# Side-chain replacements in a minibinder against a bacterial DUF5615 domain-containing protein

Target sequence: MSQIRLYLDEDIQKQALILALRNSGIDVLTTSEANRISYVDEEQLIWATEQGRVIYSFNRRDFSSLHSQFIAKNRNHAGIILAQQQRYSVGEQMRGILNLMAAKSAEEMINKLEYLGAYIRDK

Starting binder sequence: MKEIYKKFRELFERFGKGEIDYYDVDESFKLYAQEYFEENGYNDEIFFEYFQEALDLLDEVEEMLEEELDDETYKELGERFLRKFEKFLREAQ

A model of the two together, with the target as the first chain:
Amino acid sequence: MSQIRLYLDEDIQKQALILALRNSGIDVLTTSEANRISYVDEEQLIWATEQGRVIYSFNRRDFSSLHSQFIAKNRNHAGIILAQQQRYSVGEQMRGILNLMAAKSAEEMINKLEYLGAYIRDK
Amino acid sequence: MKEIYKKFRELFERFGKGEIDYYDVDESFKLYAQEYFEENGYNDEIFFEYFQEALDLLDEVEEMLEEELDDETYKELGERFLRKFEKFLREAQ
Repeated sequence: MSQIRLYLDEDIQKQALILALRNSGIDVLTTSEANRISYVDEEQLIWATEQGRVIYSFNRRDFSSLHSQFIAKNRNHAGIILAQQQRYSVGEQMRGILNLMAAKSAEEMINKLEYLGAYIRDK
Repeated sequence: MKEIYKKFRELFERFGKGEIDYYDVDESFKLYAQEYFEENGYNDEIFFEYFQEALDLLDEVEEMLEEELDDETYKELGERFLRKFEKFLREAQ
């Protein structure tokens, strides 16, 4: 069972969150660092999966739709974590991610869609 | 009636009464929809169509958040969610 490695969507660009996650020992890659800002959400999911990385994004509509389409067509992905953009602080997001990672391995995230709020509110 | 259907109905009723806001209804709907997909599979075309319609309405509500929503608007939006859900239930029979 391996630790979740994250791929942060371009909407998740707060340096404070990125630093907090990295300071906690989490392997984080951003779309900017990967030089993939120009790619559409499906291409991002495919590439993140090839890298063994779980996508973290605020784009709940597009990724929830992609998740459903992938599963319906028996296409695998490495996992998706979704959050509301303006509801949770950096600290709350960091704690939610830590709680999720304490509950699930990278292998357990394969083909899973998780809403971060479940790991913040129901704790 | 399945327990998940009761959860959806109660959610939209509470939203229409203004007891929960956009952020609560958006998050809860998506969690309940995930529960539905996990129990019933991702090839349920009737539910998937409903899911897309509900997501469209959630997007519409999000665009309105520049201003505080009033009670009449909450009531109308809740009724729109409920009508879409009841249509799904009729088609799923």

All structures and effects on binding described here were computed, and none has been tested by experiment.

## Helices 2 and 3 and the connecting loop

Introducing Y22F and D59N into the starting binder lowered its predicted affinity. Binder Tyr22 and Asp59 had only grazed target Arg60 and Arg61, respectively, yet the mutant could not be placed reliably on the target. Removing a hydroxyl and a negative charge near these arginines may have been unfavorable, but such faint contacts explained little. The starting design remained the parent, meaning the best design so far.

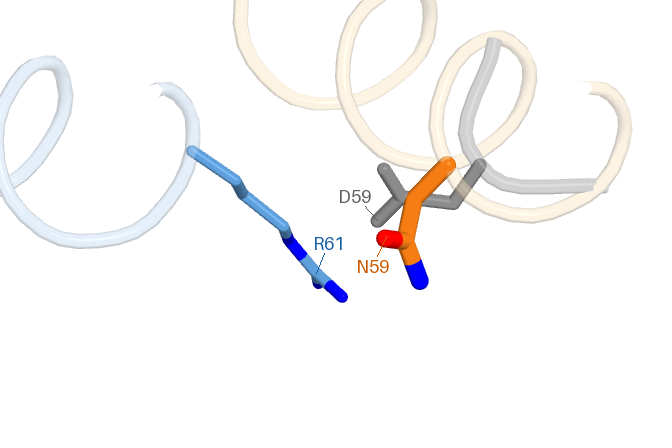
D59N is shown beside target Arg61, with the old side chain in gray, the new one in orange and the target in blue. The close-ups each come from a single predicted structure, whose polar contacts are dashed; the text goes by what most predictions agree on, which may be fewer bonds.

In terms of predicted binding, E27S with Q52L was a step backward from the parent. Binder Glu27 had formed salt bridges with target Arg87 and Arg121 and a hydrogen bond to Tyr88, while binder Gln52 had hydrogen-bonded to target Ser65. The mutant's binding mode was uncertain. Serine is short and uncharged and leucine's side chain cannot hydrogen-bond, so either replacement could have contributed.

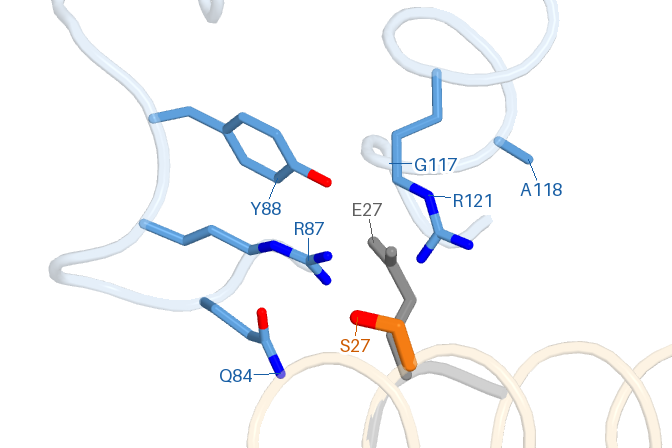
E27S is overlaid on the parent's pose near target Arg87, Tyr88 and Arg121.

Swapped into the parent, L31F and Y42S impaired modeled binding. Binder Leu31 had rested on target Tyr115, and the binder's loop residue Tyr42 had lain against target His67, Ser68 and Ile71, hydrogen-bonding to the histidine. No dependable complex emerged. Serine probably could not cover the same surface, although the bulkier Phe31 may also have fitted poorly.

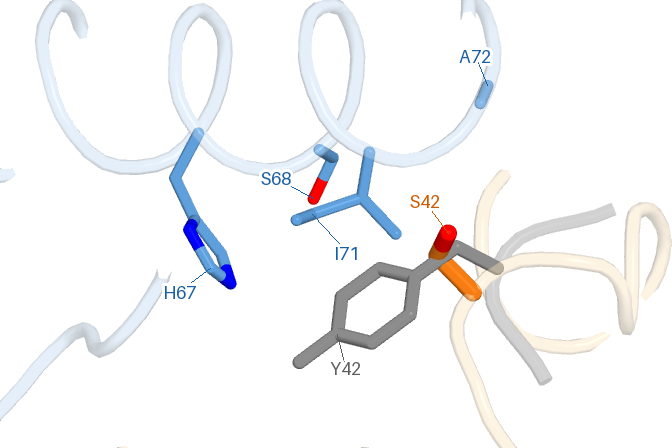
Y42S is shown with target His67, Ser68, Ile71 and Ala72.

## The face opposite target Arg60, Arg87 and Leu113

K30A with E62S presumably made the binder inferior to the parent, judging by the prediction. Binder Lys30 had packed against target Tyr115 while sitting near the like charge of Arg60, with which binder Glu62 formed a salt bridge. The mutant's position was unresolved. Any relief from repulsion may have been outweighed by lost packing or the missing acid.

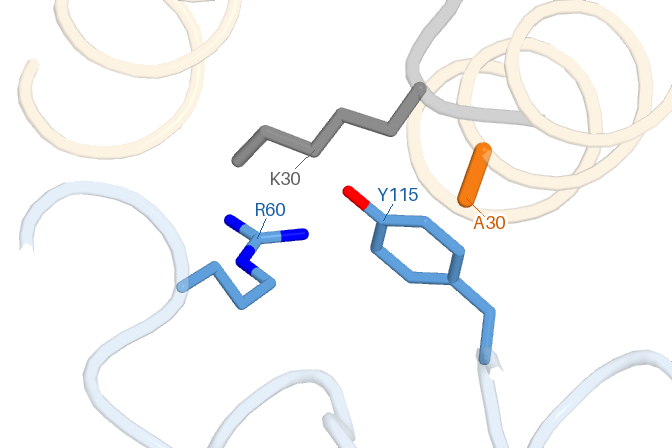
K30A is shown with target Arg60 and Tyr115.

Binding was modeled for Q34G with D59E, which together hurt it. Binder Gln34 and Asp59 had made only marginal contact with target Leu113 and Arg61, respectively, and the mutant found no convincing pose. Those contacts offered little explanation, though glycine generally destabilizes helices and may have loosened helix 2.

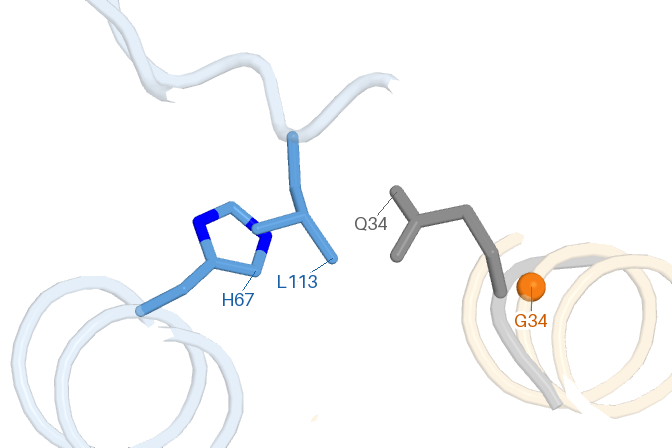
Q34G is shown with target His67 and Leu113.

Introducing E27W and Q34V reduced the binder's expected affinity. Tryptophan put a large neutral ring where binder Glu27 had paired with target Arg87 and Arg121, and valine put a β-branched residue, generally less suited to helices, near target Leu113. The complex was poorly defined, plausibly in part because the ring could not stand in for the charge.

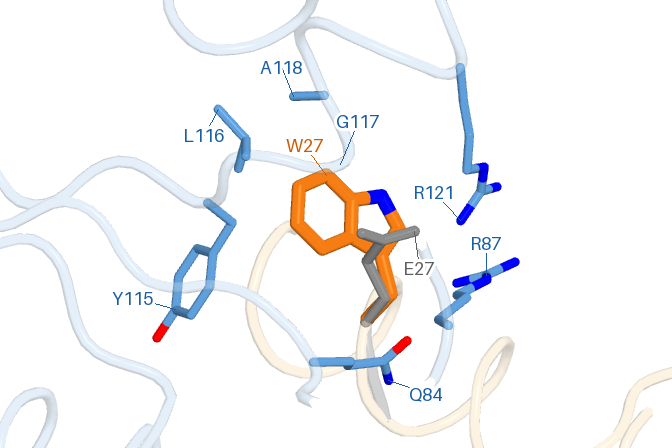
E27W is superimposed on the parent's pose near target Arg87, Tyr115 and Arg121.

For predicted binding, Y23R with K30G was a setback relative to the parent. Binder Tyr23 had packed against target Gln84 and Arg87, with backbone hydrogen bonds to both. No trustworthy arrangement was obtained for the mutant. Arginine may have been repelled by target Arg87, while glycine removed the side chain that had lain on target Tyr115.

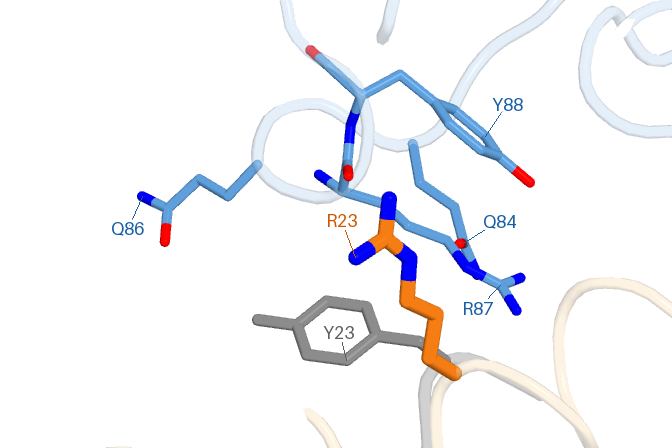
Y23R is overlaid on the parent's pose near target Gln84, Gln86, Arg87 and Tyr88.

## Binder position 30 and the surrounding surface

Placed in the parent, K30Y and F48L left computed binding about the same. Binder Tyr30 packed against target Arg60, Ser64 and Tyr115 without lysine's like-charge conflict, whereas binder Leu48 only brushed target Ser68, on which Phe48 had packed. A gain at one site may have offset a loss at the other. The parent was retained.

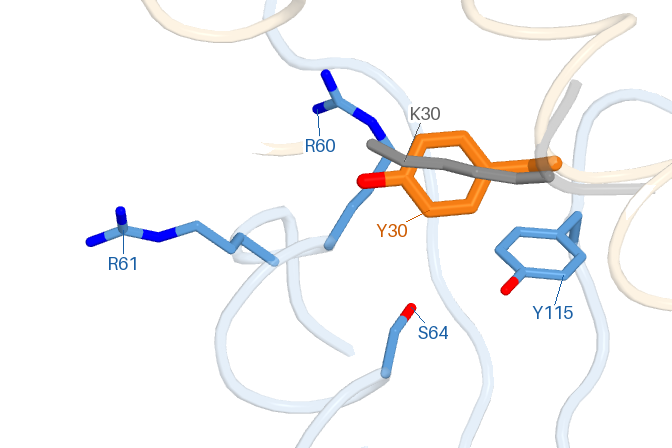
K30Y is shown with target Arg60, Arg61, Ser64 and Tyr115.

As modeled, K30F with L31K appeared to make the binder inferior to the parent. Both original binder residues had contacted target Tyr115, and the mutant could not be positioned with confidence. Phenylalanine offered a ring without tyrosine's hydroxyl, while Lys31 exchanged a hydrophobic contact for a positive charge facing an arginine-rich surface. Their effects could not be separated.

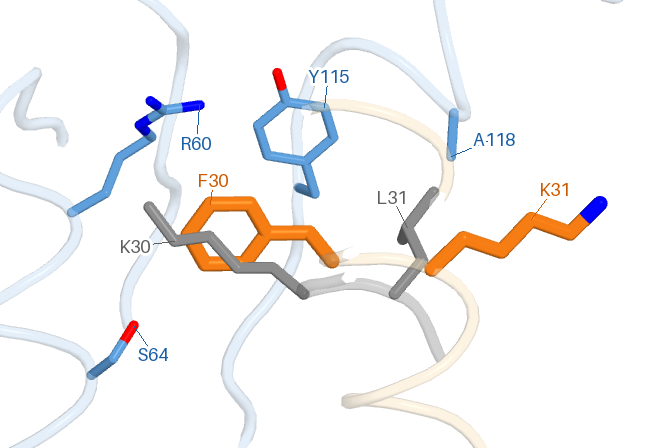
K30F and L31K are shown with target Arg60, Ser64, Tyr115 and Ala118.

Binding was evaluated for D24F with E27D, which were predicted to weaken it. Binder Asp24 had formed a salt bridge with target Arg87, as had Glu27, which also reached target Arg121. The mutant's placement was doubtful. Phenylalanine removed one charge, and aspartate may have been too short to preserve the pairings of the other.

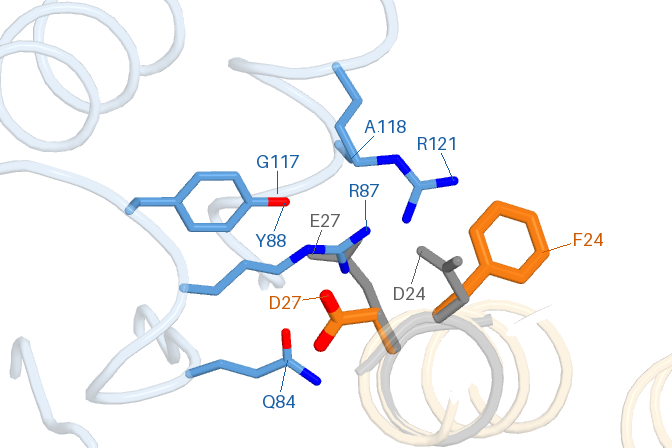
E27D and D24F are superimposed on the parent's pose near target Gln84, Arg87, Tyr88 and Arg121.

Introducing K30Y and F48P greatly raised the predicted affinity. In place of a lysine close to target Arg60, binder Tyr30 packed against target Arg60, Arg61, Ser64 and Tyr115 and hydrogen-bonded to the Arg61 backbone. Binder Pro48 made no persistent target contact, and the salt bridge from binder Glu62 to target Arg60 disappeared.

This mutant differed from K30Y with F48L only at position 48, so proline mattered in the presence of Tyr30. It may have adjusted helix 3 and let the tyrosine seat more closely, although the contacts did not establish this. Both replacements were carried forward. In this new parent, binder Gln34 hydrogen-bonded to the backbone of target Leu113, and binder Gln52 and Asp59 both engaged target Arg61.

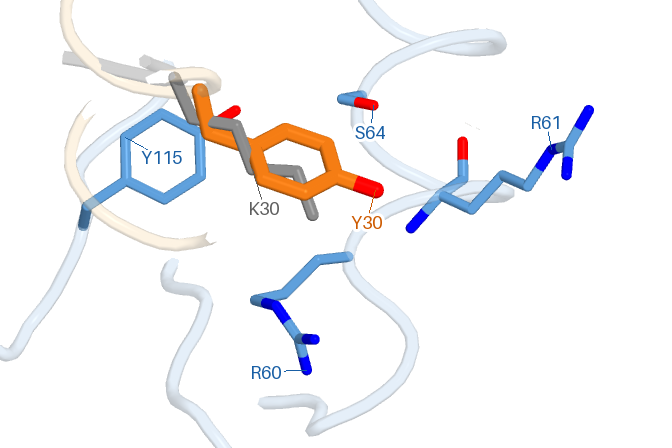
K30Y is shown among target Arg60, Arg61, Ser64 and Tyr115.

In terms of modeled binding, Y30H with D59I was a large step backward. Binder His30 still touched target Arg60 and Tyr115, hydrogen-bonding to the latter, but lacked tyrosine's contacts with Arg61 and Ser64. Binder Ile59 merely packed on target Arg61, where aspartate had formed a salt bridge, and binder Gln52 lost its hydrogen bond to that arginine.

Binder Glu27 and Phe51 gained packing on target Gly117 and Ser64, respectively, and binder Glu62 regained target Arg60. These gains apparently could not compensate for the polar contacts lost around Arg61.

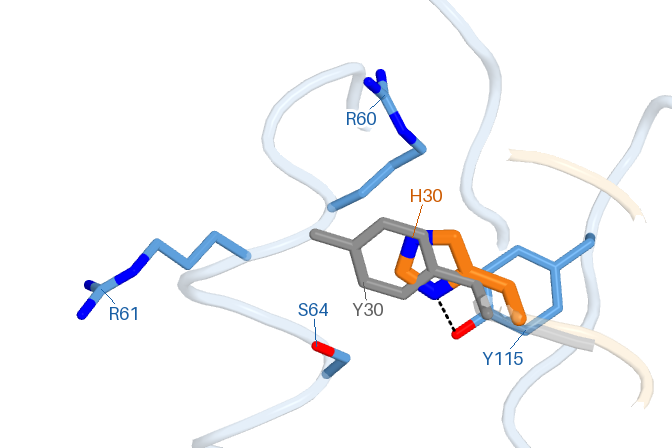
Y30H is shown with target Arg60, Arg61, Ser64 and Tyr115.

## Polar contacts along the target's strands and helices

Swapped into the parent, Q34L and T73Q impaired predicted binding. Binder Leu34 could not reproduce glutamine's hydrogen bond to the backbone of target Leu113 and only skimmed that residue and His67. Binder position 73, in helix 4, made no lasting target contact before or after. The lost hydrogen bond was therefore the likelier cause, and the return of binder Glu62's salt bridge to target Arg60 did not rescue the mutant.

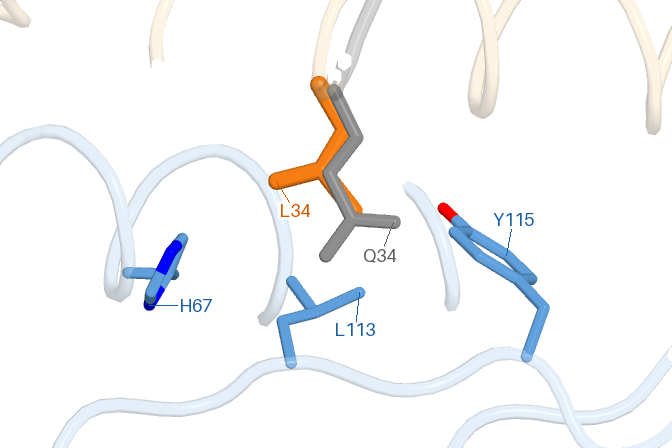
Q34L is shown with target His67, Leu113 and Tyr115.

By the prediction, F37L with Q52N presumably made the binder superior to the parent. Binder Leu37, like the phenylalanine before it, scarcely reached target Ser68. Binder Gln52 had hydrogen-bonded to target Arg61 and Ser65, whereas Asn52 engaged only Arg61, now through its backbone as well as its side chain. The shorter amide may have suited that arginine better, though an indirect effect of Leu37 could not be excluded. Both replacements were kept in the new parent.

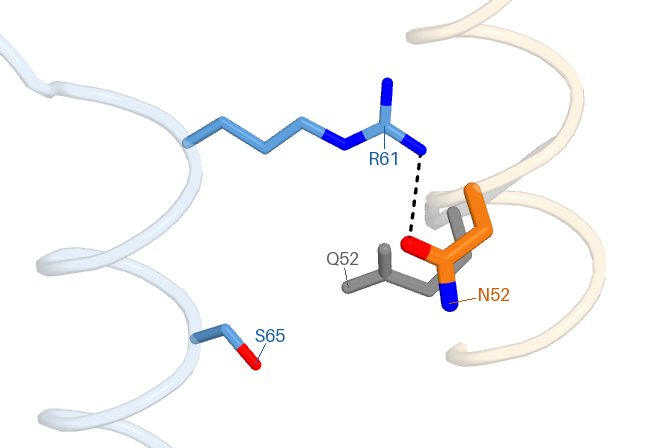
Q52N is shown with target Arg61 and Ser65.

Binding was computed for L31V with Q34L, which together hurt it. Binder Val31 retained leucine's contact with target Tyr115. Binder Leu34 packed against target Leu113 and Tyr115 but again lacked the hydrogen bond to the Leu113 backbone. The recurrence suggested that hydrophobic contact was a poor substitute for that bond, although the smaller valine may also have contributed.

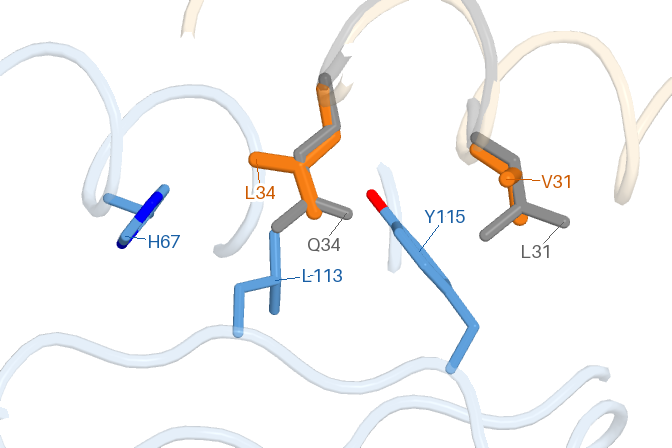
Q34L and L31V are shown with target His67, Leu113 and Tyr115.

Introducing E27A and L55I lowered the predicted affinity. Binder Ala27 gave up the salt bridges to target Arg87 and Arg121, leaving only slight contact with Gln84 and Arg87. Binder Ile55 packed on target Arg61 as leucine had, but binder Asn52 lost a hydrogen bond to that residue. The missing charge was a plausible cause, consistent with the earlier mutants at position 27.

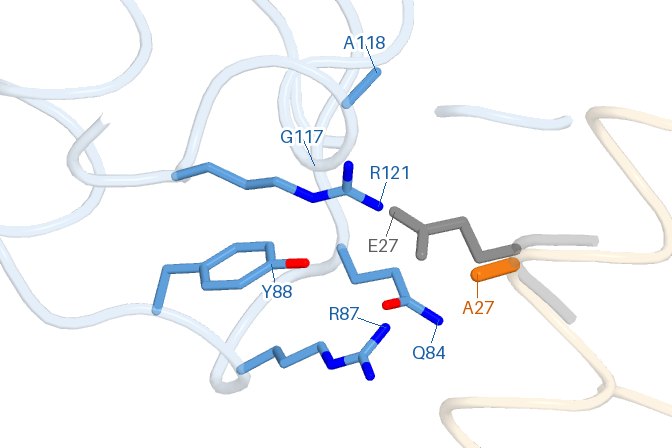
E27A is shown with target Gln84, Arg87, Tyr88 and Arg121.

For expected binding, D26L with L37M was a major step backward from the parent. Binder Asp26 had formed a salt bridge with target Arg60 and a hydrogen bond to Gln84, whereas Leu26 simply lay against both. Binder Met37 remained at the fringe of target Ser68, and binder Asn52 again lost a hydrogen bond to target Arg61. Placing a hydrocarbon against charged and polar groups probably accounted for much of the decline.

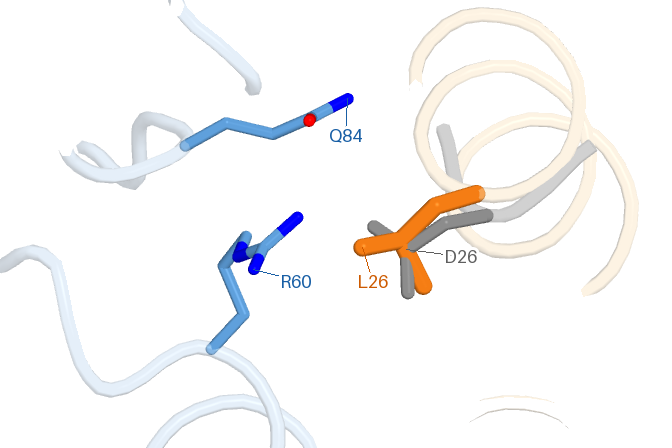
D26L is shown with target Arg60 and Gln84.

## The interface as a whole

The best design combined K30Y, F37L, F48P and Q52N. It was predicted to bind far better than the starting design, with a confidently modeled interface.

Final binder sequence: MKEIYKKFRELFERFGKGEIDYYDVDESFYLYAQEYLEENGYNDEIFPEYFNEALDLLDEVEEMLEEELDDETYKELGERFLRKFEKFLREAQ

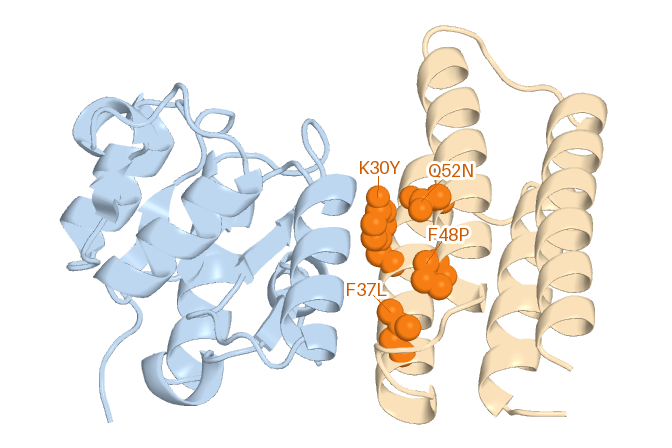
The final complex is shown with the target in pale blue, the binder in pale orange and the side chains that differ from the start as orange spheres.

The predictions favored a binder that met the target's arginines with acidic side chains. On binder helix 2, Asp24 paired with target Arg87, Asp26 with Arg60, and Glu27 with Arg87 and Arg121. On binder helix 3, Asp56 and Asp59 paired with target Arg61, supported by the short amide of Asn52 and the packing of Leu55. Binder Glu62's salt bridge appeared dispensable.

Between these charges, the models favored tyrosine at binder position 30, spanning target Arg60, Arg61, Ser64 and Tyr115 and hydrogen-bonding to the Arg61 backbone. Its benefit emerged with proline, but not leucine, at binder position 48. Binder Gln34 supplied a hydrogen bond to the backbone of target Leu113. Aromatic and hydrophobic packing came from binder Tyr23 on target Gln84 and Arg87, binder Leu31 on target Tyr115, and binder Tyr42 on the target surface around His67 and Ile71.

Because replacements were always made in pairs, individual attributions remained tentative. Overall, the predictions argued against neutralizing the binder's acids at positions 24, 26, 27 and 59, shortening Glu27, adding positive charge near the target's arginines, placing glycine in helix 2, or trading hydrogen bonds and salt bridges for hydrophobic contact alone.